Client: What is the starting design, and how does it sit on its target?

Consultant: It is a nanobody against a PAS domain S-box protein, possibly one domain of it.

Target: MLELAVVMNAQGVVEEWTPPAVEFFGFSAEEAVGKSLGDLIVPEALRPYHDMGFKRYVQTRQAHCVGFVVEIEALHKDGRLVPIEMKILPTEASEDLLFQAHIRRLTPES

Starting nanobody: QVQLVESGGGLVQVGGSLRLSCVVSGSDFRYERVGWYRQAPGKRREMVADISAGGKTNYAGSVKGRFTISRDNAKKTSYLQMNNVKPEDTGVYYCRLGVLSPYWGQGTQVTVSS

Here is the predicted structure of the unmutated complex.
């Protein structure tokens, strides 16, 4: 399974958008960096739930050393829905509170 | 072929100032976090400062108020302004680009003499 990673801050704003993420979602780094990850790839009806879940995770992250996992139908830039697993982990690379989002495509039989 | 080249290091008197530069090539610098790290002999490389793509800065407690990180996206360059330097600031200073798969420069030596 292909797995990719992006970086976001504590508000869910994209800080780093990798070439695999460009290929997977269709958004360029120019389009993605500085935007909410939820606004880019989470369907509008689900955004409040995704945002609330991430906010709660950030508030309790010290108790969640392993990560925060969510499964969603994510949006491609062209409007297609792609089933994914997203695993969110804190990063140790900065004094800013940053998070890695590890994303893989889901298949129906997995 | 991303390359990071640090410059501006050298000998500086206690209480003096020095400005380091990191010039980046082969990367879309505008959308990457840039960091400055340092390593004294026999010690771990430690974070000194970093700056996000949007310009938000962070500093290690030991340098806050004395050092200033900045970036010039048009020149693909980050600067570390070091003021009121102390002997403990002596070390090799490295530029870092990116978070997940970071690129590192070869470093520039800063030596603070009393």
């Amino acid at each position: 399974m292909l797995e990719l990673a992006v970086v976001m801050n504590a508000q869910g704003v994209v800080e780093e958008w990798t070439p695999p993420a460009v290929e997977f979602f269709g958004f360029s780094a120019e389009e993605a960096v500085g935007k909410s990850l939820g606004d880019l790839i989470v369907p509008e009806a689900l955004r409040p739930y995704h945002d609330m879940g991430f906010k709660r995770y950030v508030q309790t992250r010290q108790a969640h050393c392993v990560g925060f996992v969510v499964e969603i139908e994510a949006l491609h830039k062209d409007g297609r829905l792609v089933p994914i697993e997203m695993k969110i982990l804190p990063t140790e690379a900065s004094e800013d509170l940053l998070f890695q989002a590890h994303i893989r495509r889901l298949t129906p039989e997995s | 072929q991303v390359q990071l080249v640090e410059s501006g290091g050298g000998l500086v008197q206690v209480g003096g100032s020095l400005r380091l530069s990191c010039v980046v090539s082969g990367s879309d610098f505008r959308y990457e976090r840039v960091g400055w790290y340092r390593q004294a002999p026999g010690k771990r490389r430690e974070m000194v400062a970093d700056i996000s793509a949007g310009g938000k800065t962070n500093y290690a407690g030991s340098v806050k108020g004395r050092f200033t990180i900045s970036r010039d996206n048009a020149k693909k360059t980050s600067y570390l302004q070091m003021n009121n330097v102390k002997p403990e600031d002596t070390g090799v200073y490295y530029c870092r680009l990116g978070v997940l798969s970071p690129y590192w420069g070869q470093g520039t030596q800063v030596t603070v003499s009393s």

Numbering is sequential along each chain. Every structure and outcome here is a model's prediction, untested by experiment.

The nanobody's Arg33, Lys56 and Asn58 gather around the target's acidic Asp96 loop. In CDR3, Val99 and Leu100 lie against target strands, while Tyr31 in CDR1 rests by a helix.

Client: What does the replacement Tyr31→Glu do?

Consultant: Tyr31 lies against the target's Ala29, Glu30 and Val33. Glutamate is predicted to diminish binding. No reliable pose emerges, perhaps because an acid replaces the ring beside acidic Glu30.

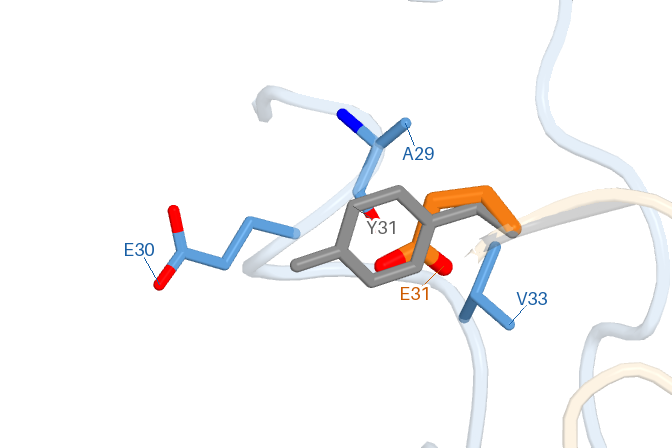
Tyr31→Glu by the target's Ala29, Glu30 and Val33, with the old side chain gray, the new orange and target residues blue. Each close-up shows one of several predicted models, with close polar atoms joined by dashes; a bond that most other predictions lack is treated as absent in the text.

Client: And Arg33→Glu with Asn58→Asp?

Consultant: Arg33 forms salt bridges with the target's Glu15 and Asp96, and Asn58 hydrogen-bonds to Asp96. This candidate is predicted to diminish binding sharply. Its placement is uncertain, but repulsion between acids is a likely cause.

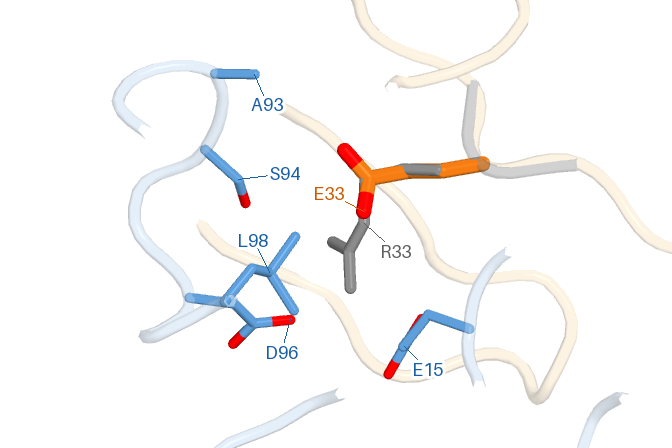
Arg33→Glu near the target's Glu15, Ser94 and Asp96.

Client: What about Leu100→Val?

Consultant: Leu100 covers the target's Ala5, Val6, Val7 and Gln100. Valine is expected to diminish binding. The pose becomes unreliable, and the shorter side chain may not span that surface.

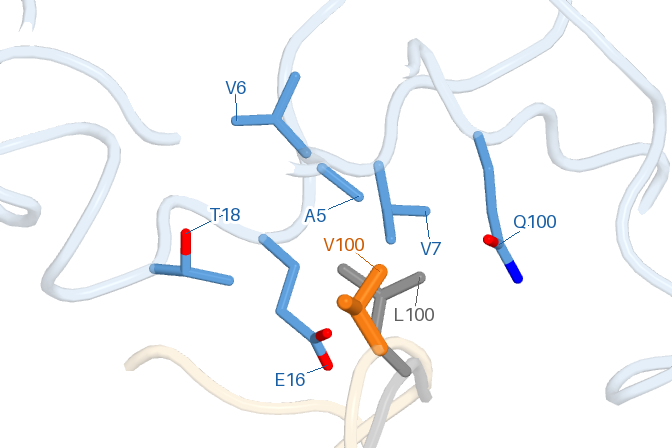
Leu100→Val by the target's Ala5, Val7 and Gln100.

Client: Arg96→Phe with Gly98→Tyr?

Consultant: Arg96 hydrogen-bonds to the backbone of the target's Ala93, and Gly98 grazes Glu16. Together they are predicted to diminish binding greatly, leaving no dependable pose. The lost bond or crowding could be responsible.

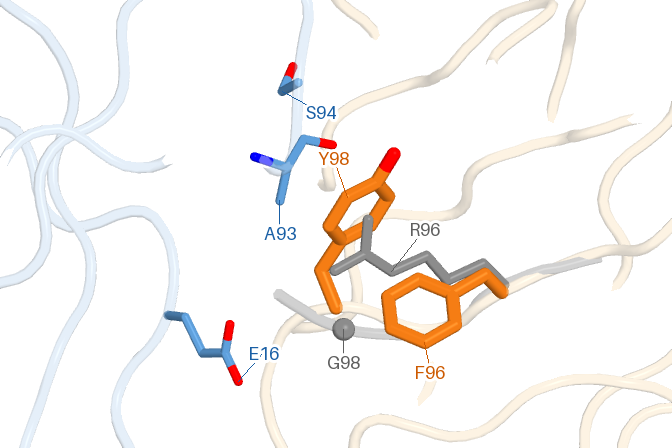
Arg96→Phe and Gly98→Tyr near the target's Glu16 and Ala93.

Client: How does Lys56→Val with Arg96→Pro fare?

Consultant: Lys56 forms a salt bridge with the target's Asp96, while Arg96 holds Ala93. The pair should diminish predicted binding severely. The model cannot place it, and neither new side chain could make those polar bonds.

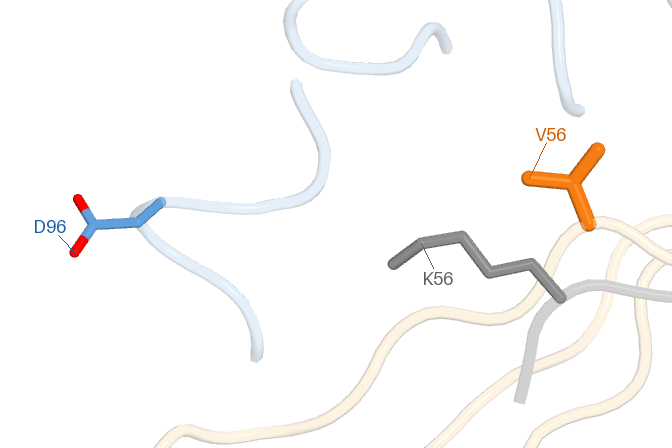
Lys56→Val beside the target's Asp96.

Client: And Lys56→Arg by itself?

Consultant: That keeps a positive charge where lysine meets the target's Asp96. It is predicted to diminish binding steeply. With no trustworthy pose, I can only infer that side-chain shape matters as well as charge.

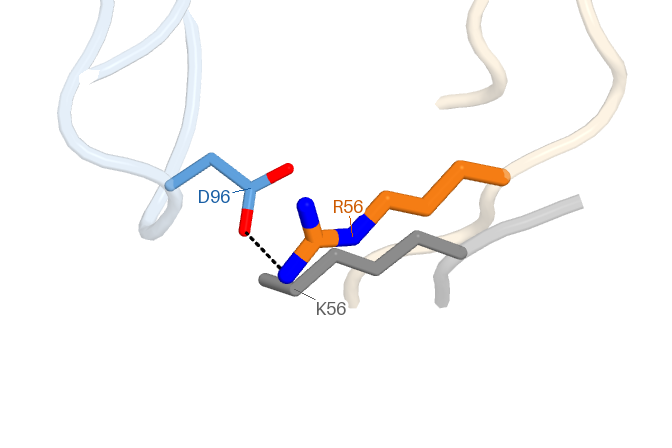
Lys56→Arg beside the target's Asp96.

Client: What happens with Leu100→Trp?

Consultant: This enlarges the residue lying over the target's Ala5 and Val7. The candidate is expected to diminish binding greatly. It finds no settled position, possibly because the double ring is too bulky.

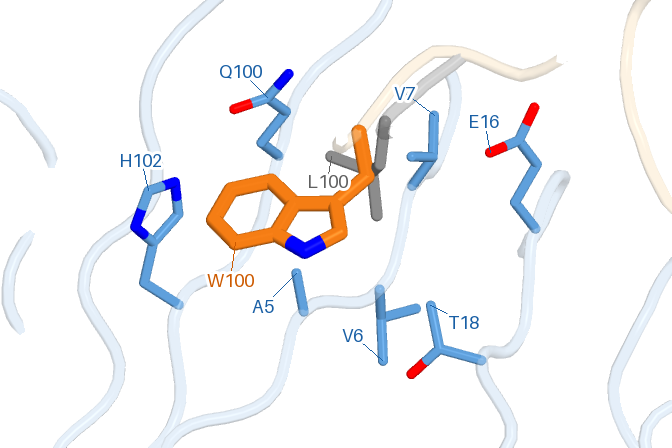
Leu100→Trp by the target's Ala5, Val7 and His102.

Client: Asp50→Glu with Leu100→Tyr?

Consultant: Asp50, in CDR2, hydrogen-bonds to the target's Ser94, and Leu100 covers the same strand patch. These are predicted to boost binding, and both enter the working design. Glu50 keeps its Ser94 bond and reaches the backbone of Glu95, though it remains near acidic Asp96. Tyr100 trades Val6 and Val7 for His102. Elsewhere, the nanobody's Tyr37 loses a bond to Ala93, and its Glu32 no longer crowds the target's Glu16. Longer reach may help, but neither replacement can take sole credit.

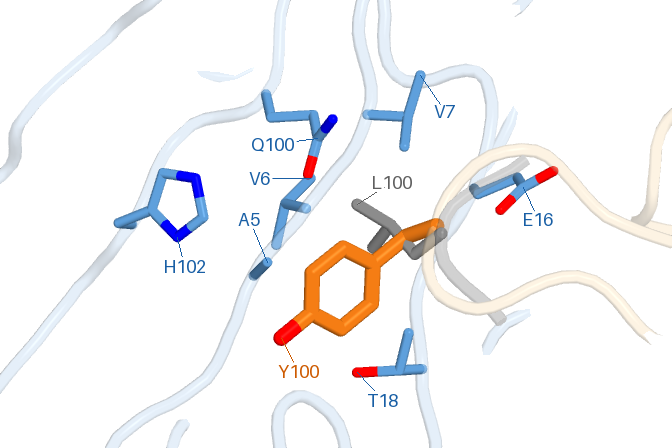
Leu100→Tyr by the target's Ala5, Gln100 and His102.

Client: What about Tyr31→His?

Consultant: Tyr31 still rests on the target's Ala29, Glu30 and Val33. Histidine is expected to boost binding and joins the working design. It touches the same residues, so the contacts do not explain the gain.

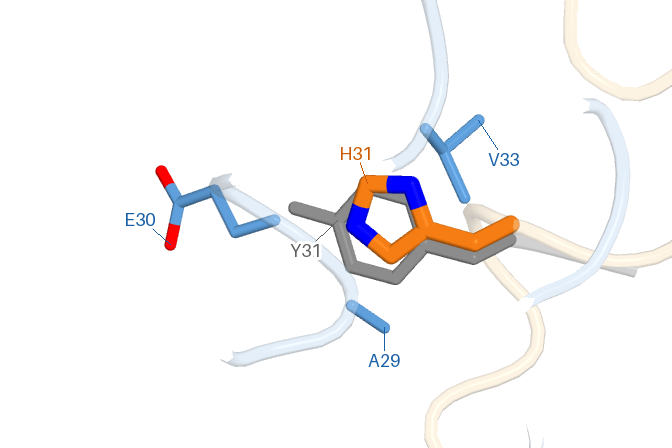
Tyr31→His by the target's Ala29, Glu30 and Val33.

Client: And Tyr100→Arg?

Consultant: Tyr100 touches the target's Ala5, Gln100 and His102. Arginine is predicted to diminish binding sharply. The His102 contact disappears and the nanobody's Glu32 nears Glu16 again, which may outweigh a new salt bridge from its Arg30 to the target's Glu30.

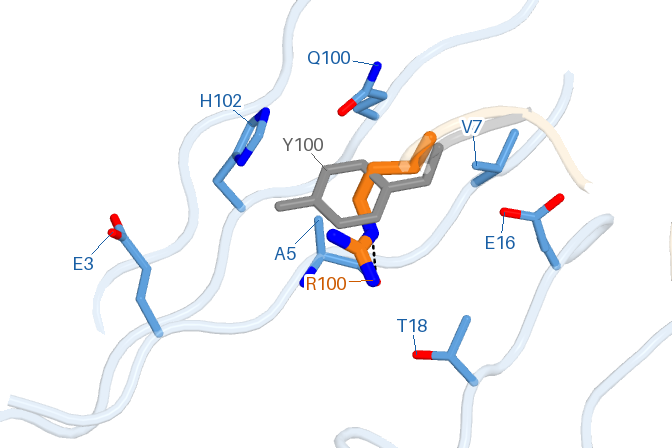
Tyr100→Arg by the target's Ala5, Gln100 and His102.

Client: What does Ala53→Tyr do?

Consultant: Ala53, in CDR2, has no lasting target contact. Predicted binding is essentially unchanged, so the working design keeps alanine. The ring reaches the target's Glu15, Val33 and Gly34, but extra contact apparently need not bring extra strength.

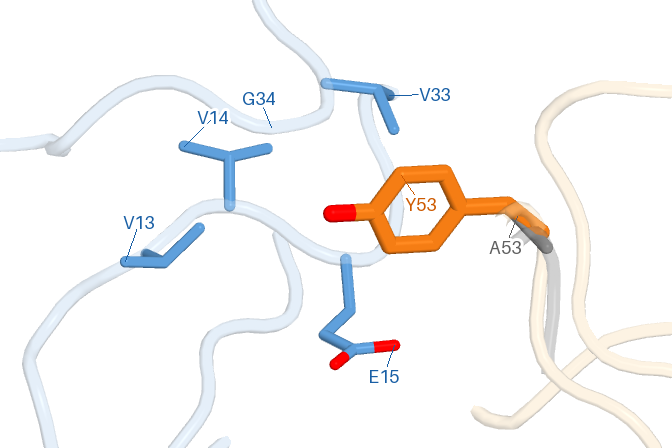
Ala53→Tyr by the target's Glu15, Val33 and Gly34.

Client: Gly98→His with Tyr100→Pro?

Consultant: Gly98 brushes the target's Glu16, and Tyr100 bonds to it through the backbone. This candidate is predicted to diminish binding severely, with no credible pose. Proline cannot donate a backbone hydrogen bond, and histidine may crowd the loop.

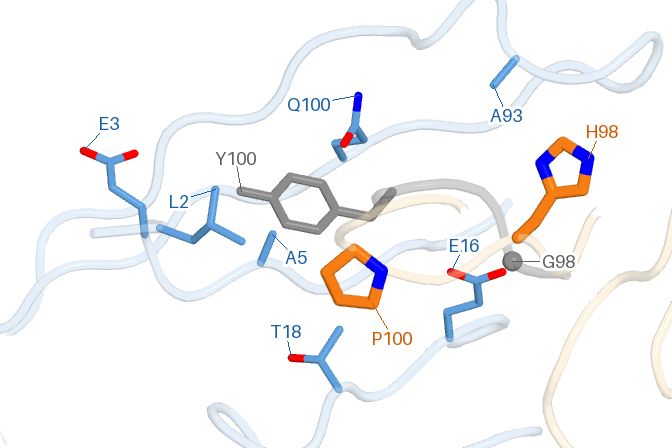
Gly98→His and Tyr100→Pro near the target's Ala5 and Glu16.

Client: How about Glu50→Phe with Val99→Glu?

Consultant: Glu50 bonds to the target's Ser94 and Glu95, and Val99 nestles against Val7 and Glu16. They are expected to diminish binding greatly. Placement is unresolved, but both plausibly mismatch their surroundings: a nonpolar ring among polar partners, and an acid beside an acid.

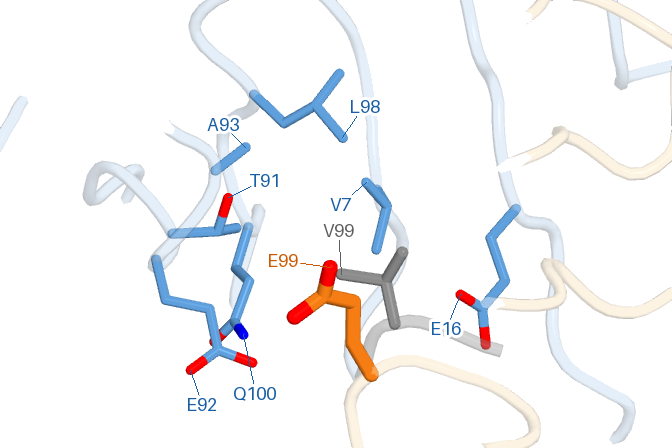
Val99→Glu near the target's Val7, Glu16 and Leu98.

Client: His31→Phe with Tyr100→Phe?

Consultant: His31 sits by the target's Glu30, and Tyr100 by Ala5, Gln100 and His102. The pair is predicted to diminish binding. Phe31 keeps the same neighbors, while Phe100 loses Gln100. Polar groups on the rings may matter at either position.

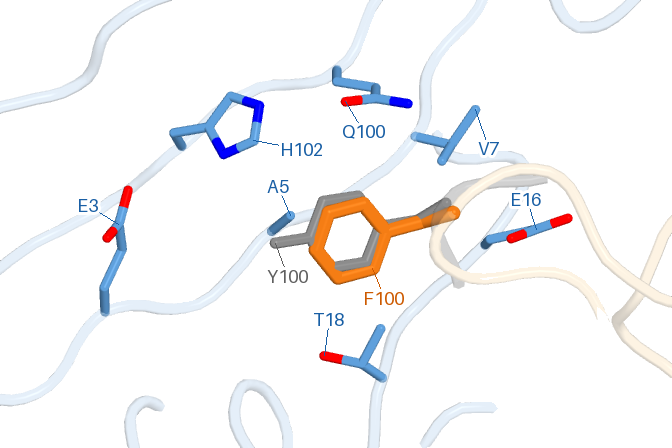
Tyr100→Phe by the target's Ala5, Gln100 and His102.

Client: And Glu50→Ile with Val99→Ile?

Consultant: Glu50 holds the target's Ser94 loop, and Val99 touches Val7. These should diminish predicted binding sharply. No firm pose results, and lost hydrogen bonds or extra bulk could explain it.

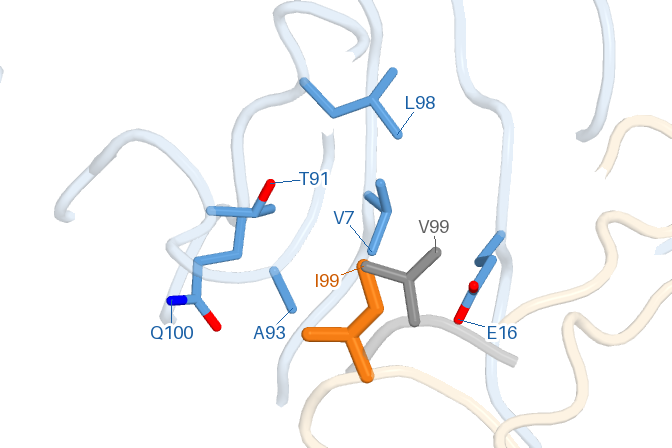
Val99→Ile near the target's Val7, Glu16 and Leu98.

Client: What of Asn58→Arg with Arg96→Thr?

Consultant: Asn58 touches the target's Glu95 and bonds to Asp96, while Arg96 reaches Ala93. This candidate is predicted to diminish binding heavily, and its pose is uncertain. Threonine may fall short of Ala93, or arginine may not fit at 58.

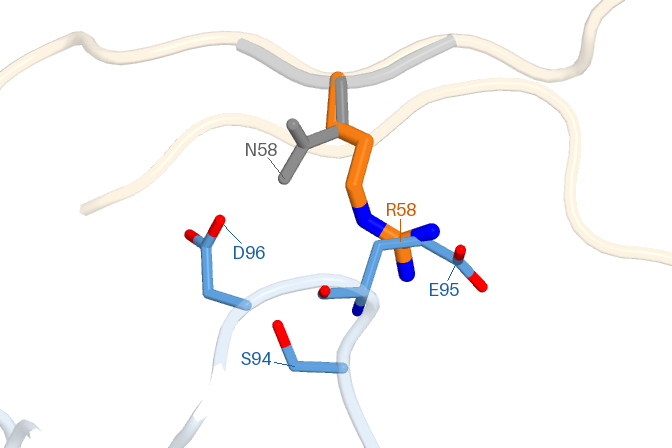
Asn58→Arg near the target's Glu95 and Asp96.

Client: Glu32→Lys with Ala53→Tyr?

Consultant: Glu32 only skims the target's Glu16, and Ala53 makes no regular contact. Together they are predicted to boost binding greatly, and both enter the working design. Tyr53 again meets Glu15, Val33 and Gly34. Val99 gains the target's Leu98, while Tyr100 gains Leu2 and Thr18 and loses Gln100. Since Tyr53 alone made little difference, Lys32 appears important, by itself or in combination. It hardly touches Glu16, so longer-range attraction to this acidic surface is a plausible reason.

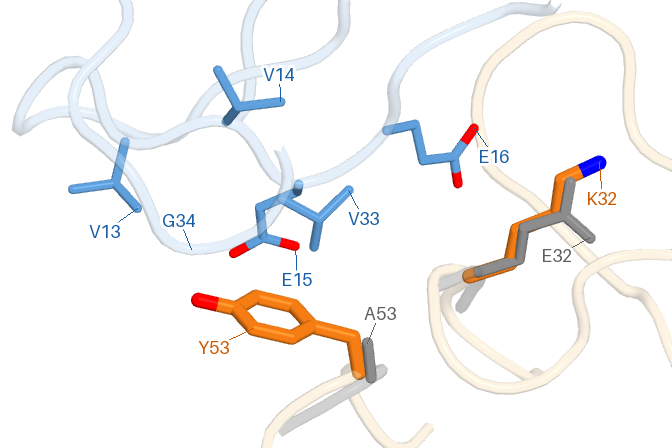
Glu32→Lys and Ala53→Tyr near the target's Glu15, Glu16, Val33 and Gly34.

Client: Which design comes out best?

Consultant: The one carrying Tyr31→His, Glu32→Lys, Asp50→Glu, Ala53→Tyr and Leu100→Tyr. It has a confidently modelled interface and far better predicted binding than the start.

Final nanobody: QVQLVESGGGLVQVGGSLRLSCVVSGSDFRHKRVGWYRQAPGKRREMVAEISYGGKTNYAGSVKGRFTISRDNAKKTSYLQMNNVKPEDTGVYYCRLGVYSPYWGQGTQVTVSS

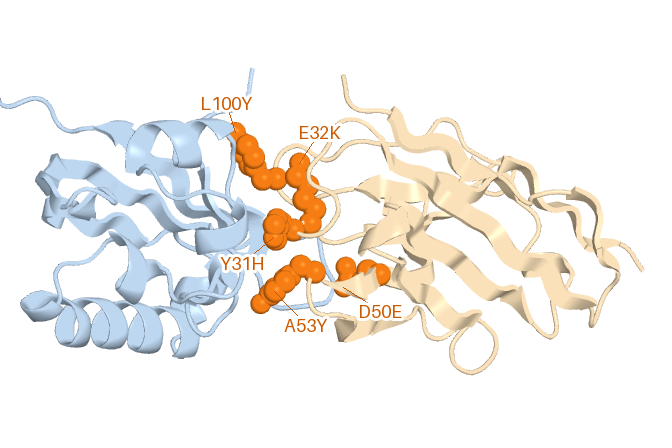
The final complex, with the target pale blue, the nanobody pale orange and changed side chains as orange spheres.

Client: So what does this target want from a binder?

Consultant: Around the target's Ala93 to Asp96 loop, the predictions favor Arg33 and Lys56 for salt bridges, with Glu50, Asn58 and Arg96 for hydrogen bonds. Along its strands they favor compact Val99 and the polar ring of Tyr100, both bonded through the backbone to Glu16. Near its helix they prefer histidine at 31, and they favor lysine at 32, at least alongside Tyr53.

They disfavor acid at 31, arginine at 56, and valine, tryptophan or arginine at 100. Evidence from paired replacements also cautions against acids at 33, 58 or 99, nonpolar residues at 50, bulk at 98, proline at 100 and losing Arg96.